# A nanobody against a Lentzea anti-sigma factor antagonist

On this anti-sigma factor antagonist from Lentzea, our nanobody covers a surface of strands and neighbouring loops, where small hydrophobic side chains sit among charged ones. Every structure and binding outcome here comes from computation, not experiment.

Target sequence: MLVVTTAESSGVSTVLTVAGVLDTDGAERLLSRIDRLLGQGRRRLVLDLDGVEFCDSSGVSALVRGHARASAAAGGLRIAAASPQVLKVLKISGLARMFGLKSTVDKLASANTVRS

Starting nanobody: QVQLVETGGGLVQPGGSLRLSCTASGYEIEYLSMNWVRQAPGKGLEWLSGIRGFEGKTYYVDSVKGRFTISRDNAKNTLYLQMNSLQPDDTAVYFCARLVSYPAYGLTLSRWGQGTQVTVSS

Here is the predicted structure of the unmutated complex.
Amino acid sequence: MLVVTTAESSGVSTVLTVAGVLDTDGAERLLSRIDRLLGQGRRRLVLDLDGVEFCDSSGVSALVRGHARASAAAGGLRIAAASPQVLKVLKISGLARMFGLKSTVDKLASANTVRS
Amino acid sequence: QVQLVETGGGLVQPGGSLRLSCTASGYEIEYLSMNWVRQAPGKGLEWLSGIRGFEGKTYYVDSVKGRFTISRDNAKNTLYLQMNSLQPDDTAVYFCARLVSYPAYGLTLSRWGQGTQVTVSS
């Protein structure tokens, strides 16, 4: 099950806090919420996916489609946080940069660990 | 995988200063509420300071107000805690943390790193 709540807003930017399972049903819930926000004029969307413990191909597809819908509305969709599982999926899919994620955990951890 | 890495701790004399850093991976801290917490020997976790996403409004527990300053560098994706006028009571392991509540799930999600030790001693 997926829960989507509006956490914070600033101007036309809105943070969606997402928790649970981003599968076929979760994808539908997320896109429905995105469509509602876009219809209300909230076109700069930021996802907090730190609470998403599972994401399959339907979930990835929803993220890509949500990004496209926000872009078509002259806005955008970014991911501000991803759980380790979601971050791995986005990296493997080559999609992390599409959503503005800053760095990879593996590179940072390797650099810090090697000399310590 | 470690997503938050604290550095900058050490041994300092009373009255001294330290600046702690927290480098985030997989988080864009510009949009997120970020916090500093600490745990003194034999004690529970104590919240010290927070900075909100976007505008970056800052908050402090009364005991550190005026001595500690939270800040961030969004381009470096790094959170800071400047600590001045340190006292032996400030001896603790310091963590940067995400503290997030999901009321519809009845869930509070906490994320923090391994921490950095601060020791204030003569």

Numbering runs sequentially along each chain, with no antibody scheme. Substituted residues always belong to the binder, and their contact partners to the target. Each trial is compared with the working design, the best so far.

## The charged contacts and CDR1

Problem: E28 in CDR1 forms a salt bridge with target R78, and R111 in CDR3 forms one with D50. What happens to binding with E28M+R111N?

Solution: Predicted binding decreases, and no reliable pose emerges. Both replacements are uncharged, so losing the salt bridges is a plausible cause.

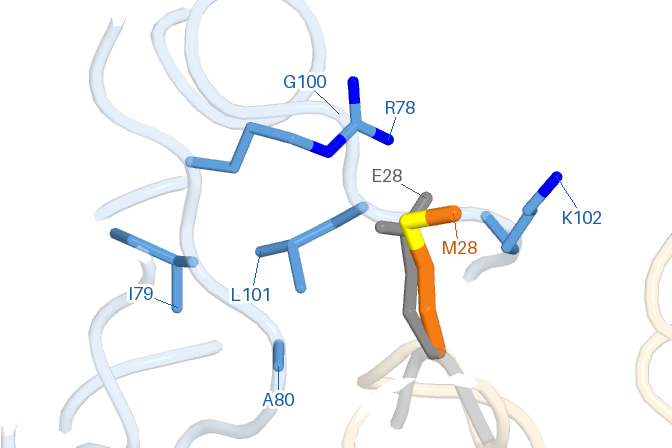
E28M near target R78, A80 and K102, with the old side chain gray, the new one orange and target residues blue. Each close-up shows one of several predicted models, with close polar atoms joined by dashes; the description keeps to bonds found in a majority of the models.

Problem: Y27 hydrogen-bonds to target D50, Y31 rests against V46, R78 and A80, and Y102 in CDR3 covers T17, A19 and G51. Is Y27F+Y31V+Y102L affinity-enhancing, affinity-reducing or neutral?

Solution: Affinity-reducing, by prediction. The new contacts are uncertain, but the substitutions remove hydroxyls and aromatic surface, and either could matter.

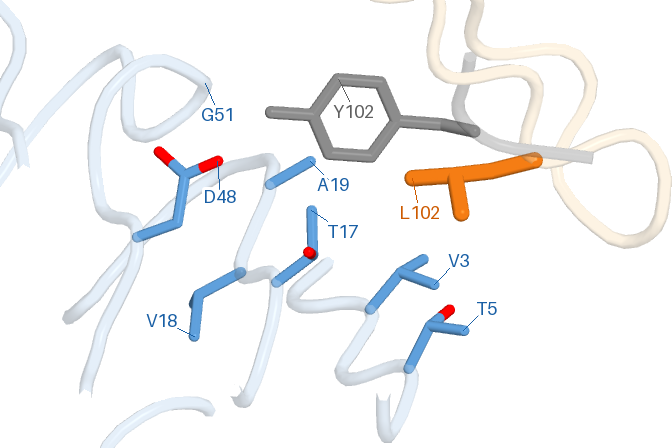
Y102L near target T17, A19 and G51.

Problem: Next to Y31, binder L32 touches target A80 and A81, while Y102 hydrogen-bonds to the G51 backbone. Does Y31I+L32F+Y102E loosen the binder's hold?

Solution: Yes, the modelled hold is reduced, with no dependable pose. One possible cost is placing a glutamate near the acidic target residues D48 and D50.

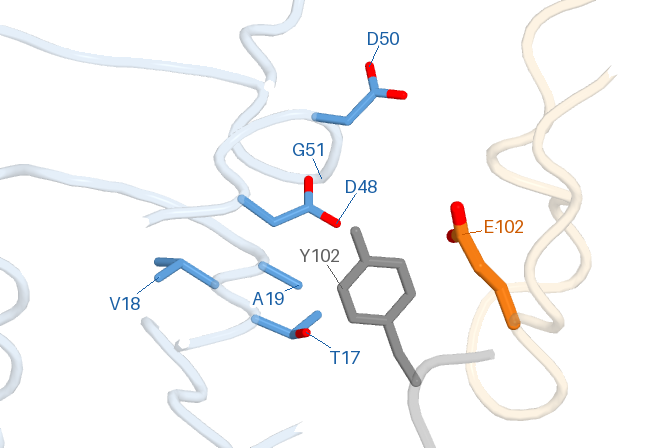
Y102E near target T17, A19, D48 and D50.

## CDR2 and its neighbouring loops

Problem: Y31 lies on the target's V46 and A80 patch, and R52 in CDR2 pairs with E8. What does Y31E+R52Y do to binding?

Solution: Binding is expected to decrease. The geometry is unresolved, but putting charge on a hydrophobic patch and removing a salt bridge could both hurt.

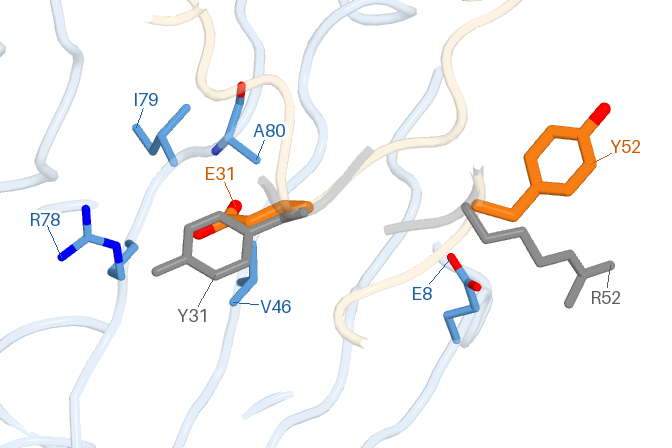
Y31E+R52Y with target E8, V46, R78 and A80.

Problem: L32 sits against target A80 and A81, while binder G53 only grazes E8. How would you classify L32N+G53N?

Solution: Affinity-reducing in the prediction, which cannot place the binder reliably. Polar asparagine may suit the alanines poorly, and CDR2 may miss glycine's flexibility.

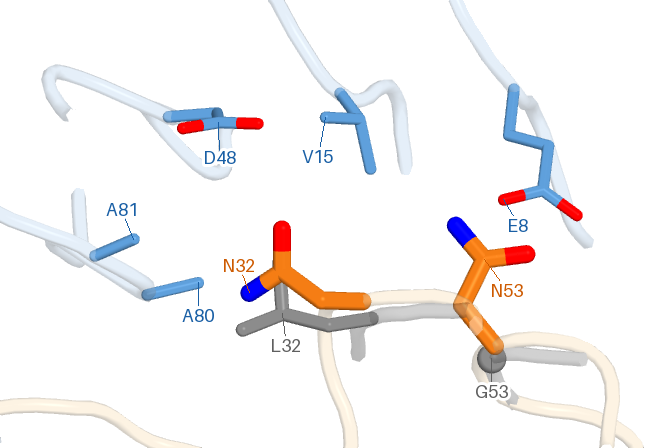
L32N+G53N with target E8, A80 and A81.

Problem: L32 meets those same alanines, Y102 covers target T17 and A19, and L109 in CDR3 leans on D50. Does L32I+Y102P+L109Y weaken the hold?

Solution: Yes, the predicted hold is weaker. No trustworthy pose shows why, though proline removes an aromatic ring and could distort CDR3.

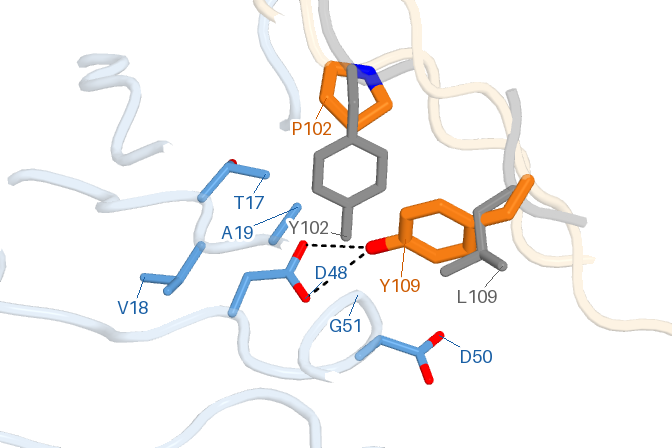
Y102P and L109Y near target T17, A19 and D50.

Problem: R52 makes a salt bridge with target E8, and nearby E55 brushes S10. What happens with R52A+E55N?

Solution: Computed binding decreases, and the placement is unclear. Alanine cannot replace arginine's charge pairing, which may explain the drop.

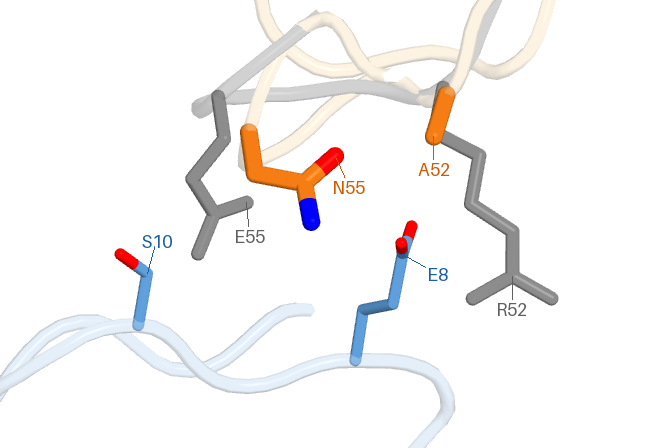
R52A+E55N with target E8 and S10.

## CDR3 and the target's N-terminal strands

Problem: Y105 in CDR3 hydrogen-bonds to the target backbone at M1, A19 and G20. Binder G53 skims E8, and L109 touches D50. Is G53A+Y105W+L109F enhancing, reducing or neutral?

Solution: Predicted to reduce affinity, so the start remains the working design. The larger side chains may fit poorly, though there is no firm pose to check.

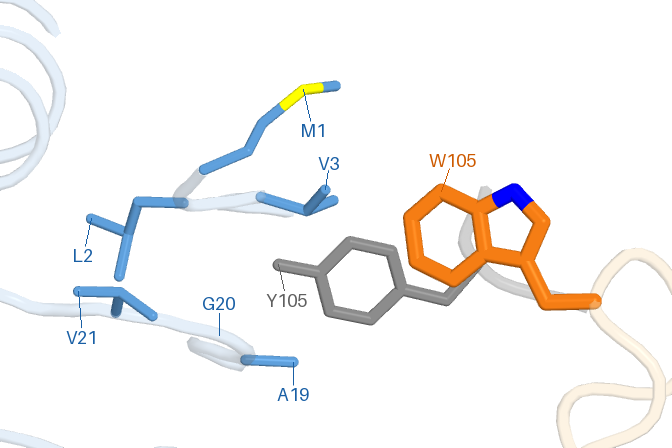
Y105W near target M1, V3, A19 and G20.

Problem: E28 pairs with target R78, Y102 bonds to the G51 backbone, and L107 in CDR3 has no lasting contact. Does E28D+Y102F+L107R reduce the hold?

Solution: No, the modelled hold becomes firmer, and all three substitutions carry forward. In a shifted pose, D28 keeps the R78 salt bridge and its backbone hydrogen bond to A80. F102 spreads across target V3, V4, T5, T17 and A19, while R107 makes only glancing contact. The shorter acid or the more hydrophobic ring may favor this seating, but their effects cannot be separated.

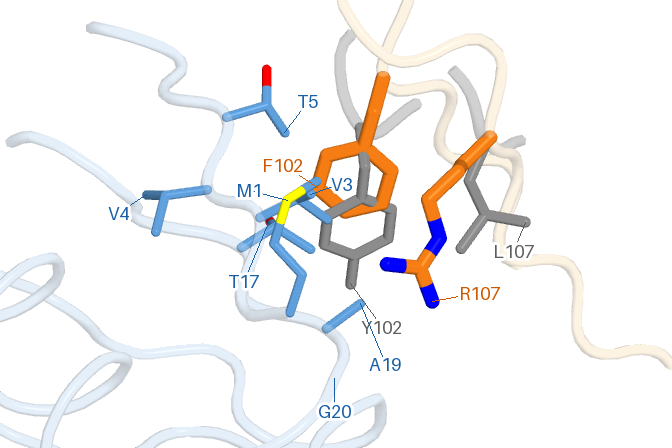
Y102F and L107R near target V3, T5, T17 and A19.

Problem: Y27 now only grazes target D48, A80 and A81. F54 in CDR2 covers S13, V15 and V46, and S101 in CDR3 brushes T5. How does binding respond to Y27S+F54L+S101L?

Solution: Predicted binding falls sharply, leaving no credible pose. Removing two aromatic rings may cost packing or loop support, but the contacts identify no culprit.

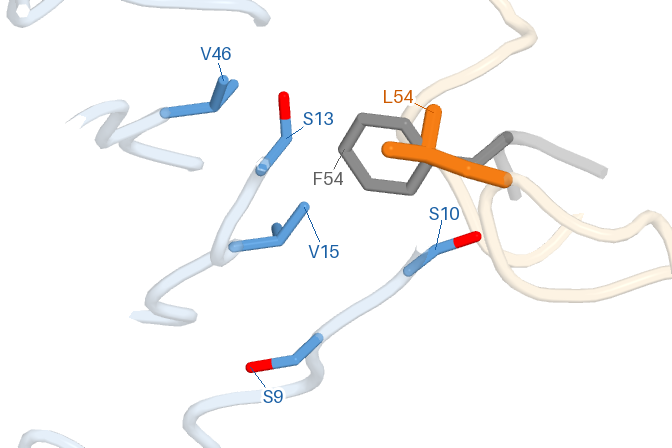
F54L near target S13, V15 and V46.

Problem: F102 lies across the target from V3 to A19, and Y105 touches M1 and V3. Which class fits F102I+Y105R?

Solution: About neutral in the prediction, so the working design stays. Neither new side chain keeps a steady contact. The pose shifts, with binder E55 gaining a hydrogen bond to target S10 and binder Y31 leaving A80. The new bond may partly compensate, though the contacts do not fully explain the tie.

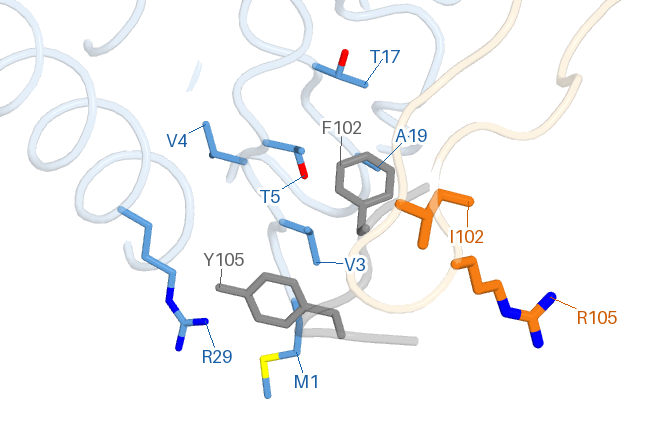
F102I+Y105R near target M1, V3, T17 and A19.

## The acidic pair and the valine patch

Problem: R98 in CDR3 forms salt bridges with target D48 and D50, while Y27 lightly touches D48, A80 and A81. Does Y27V+R98Q loosen the hold?

Solution: Yes, the predicted hold is much weaker, and the pose is uncertain. Neutral glutamine probably serves the acidic pair poorly, although Y27V may contribute.

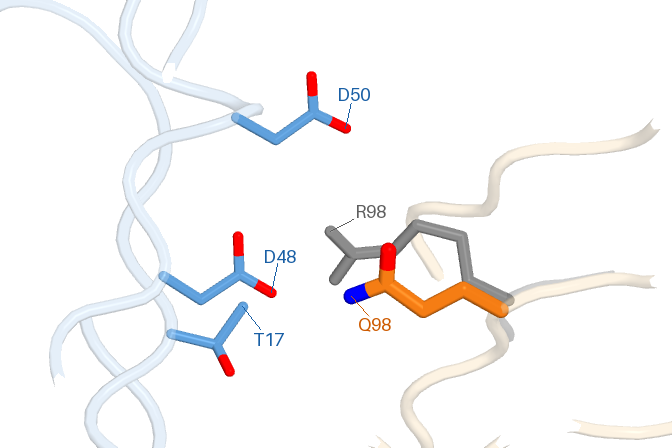
R98Q near target T17, D48 and D50.

Problem: F54 rests on target S13, V15 and V46, and Y105 on M1 and V3. What happens to binding with F54L+Y105L?

Solution: Predicted binding increases greatly, giving a new working design. L54 moves to target S9, and L105 reaches A19 as well as M1 and V3. As the pose shifts, binder Y27 gains D50, L32 gains A81, and Y31 trades R78 for V15. The smaller leucines may let CDR1 settle better. F54L also appears in an earlier, much poorer variant, so its companions seem to matter.

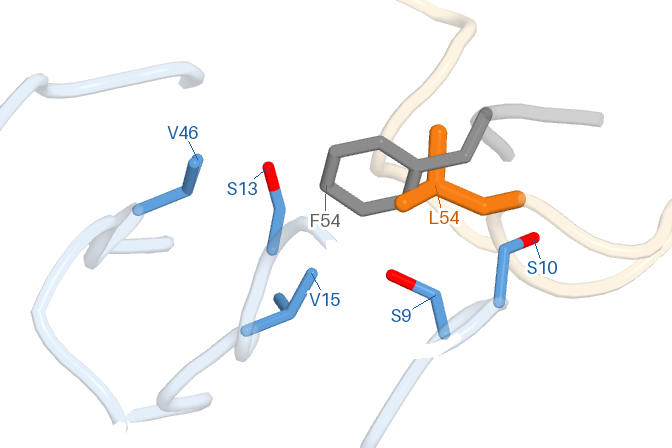
F54L with target S9, S13, V15 and V46.

Problem: D28 pairs with target R78, A104 in CDR3 touches V3, and R111 holds D50 by a salt bridge and a hydrogen bond to its backbone. How would you classify D28Q+A104V+R111I?

Solution: Strongly affinity-reducing, as modelled. Q28 keeps its A80 contacts but offers R78 only a hydrogen bond. V104 merely skims M1 and V3, and I111 scarcely reaches D50. The lost salt bridges are a likely cause, echoing E28M+R111N.

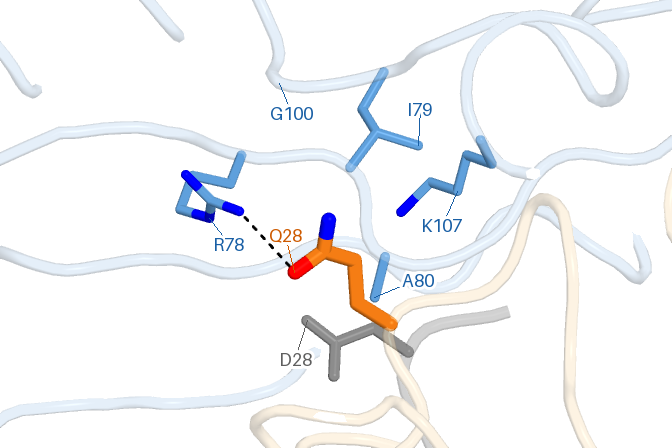
D28Q near target R78 and A80.

Problem: Y31 sits on target V15, V46 and A80, and F102 now lies against T17, A19 and G51. Does Y31F+F102Y weaken the hold?

Solution: No, the computed hold is firmer, and both substitutions join the working design. F31 keeps the same hydrophobic partners, while Y102 regains its hydrogen bond to the G51 backbone. Binder R52 also picks up the target's A7 backbone and a salt bridge with E8. In this pose, a hydroxyl may be more useful at position 102 than at 31.

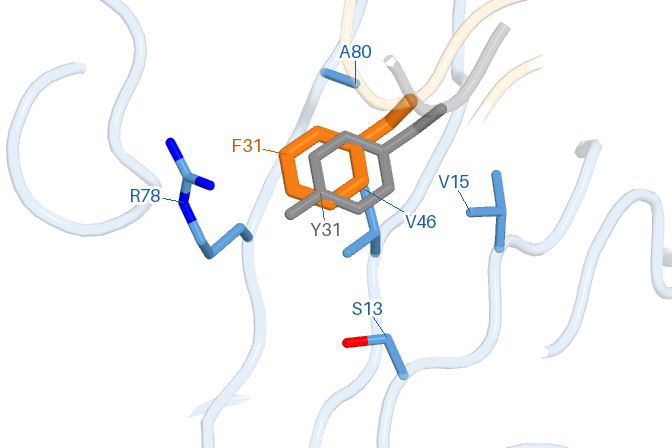
Y31F near target V15, V46 and A80.

Problem: F31 covers target V15, V46 and A80, while R107 now bonds to the G51 backbone and pairs with target E53. What does F31Y+R107V do to binding?

Solution: Predicted binding drops steeply. Y31 adds a hydrogen bond to target R78, but V107 has no stable partner, and binder R52 loses A7 and E8. Those losses probably outweigh the added bond.

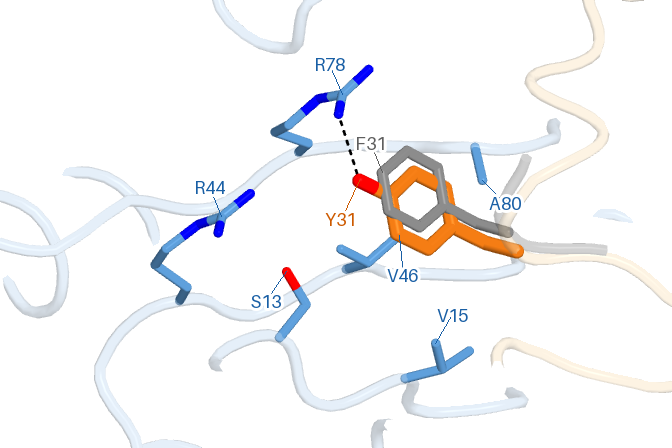
F31Y near target V15, V46, R78 and A80.

Problem: F31 occupies that same patch, and E55 just reaches target S10. Is F31Y+E55N enhancing, reducing or neutral?

Solution: Strongly affinity-reducing, by prediction. Y31 touches target R78 in place of V15, and N55 makes no steady contact. Both F31Y variants fare badly, suggesting that the patch prefers phenylalanine, although neither isolates the substitution.

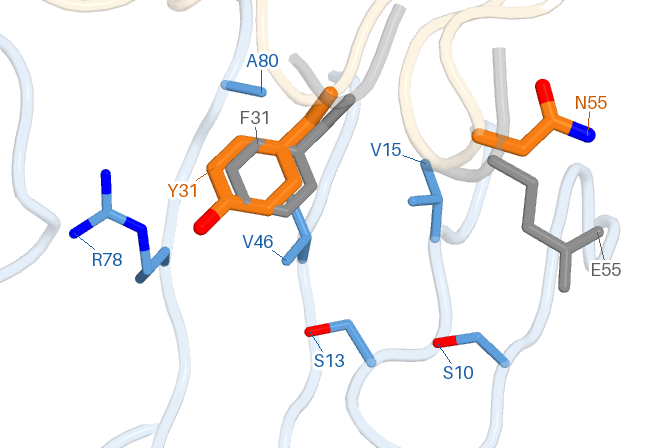
F31Y+E55N with target S10, V15, V46 and R78.

## What this target wants

The best design overall comes from the Y31F+F102Y trial. It differs from the start by E28D+Y31F+F54L+Y105L+L107R and is predicted to bind far better, with a confidently modelled interface.

Best design: QVQLVETGGGLVQPGGSLRLSCTASGYDIEFLSMNWVRQAPGKGLEWLSGIRGLEGKTYYVDSVKGRFTISRDNAKNTLYLQMNSLQPDDTAVYFCARLVSYPALGRTLSRWGQGTQVTVSS

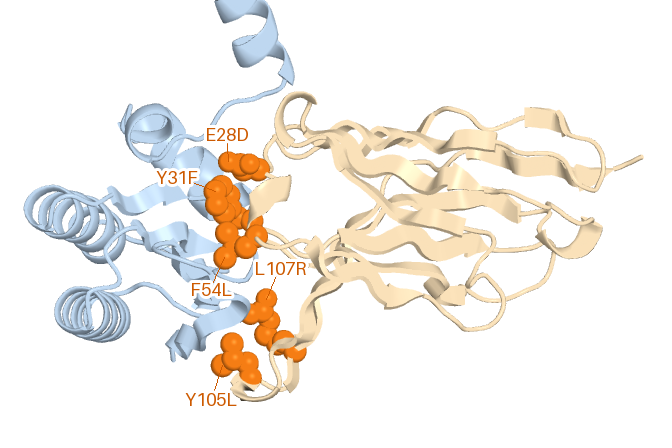
The whole complex, with the target pale blue, the binder pale orange and side chains that differ from the start as orange spheres.

The predictions favor complementary charges: binder R98 against target D48 and D50, R111 against D50, R107 against E53, R52 against E8, and an acid at position 28 against R78.

Between those pairs, they favor hydrophobic packing. Binder F31 covers target V15, V46 and A80, with L32 on A80 and A81. Leucine suits position 54, beside target S13 and V15, and position 105, on V3 and A19, with a small A104 next to it. Tyrosine fits at positions 27 and 102, where it hydrogen-bonds to target D50 and the G51 backbone, respectively.

The predictions argue against neutralizing the salt bridges, shrinking Y27, or putting strongly polar side chains at binder positions 31 and 32. Because every trial combines substitutions, these preferences are best supported as a set.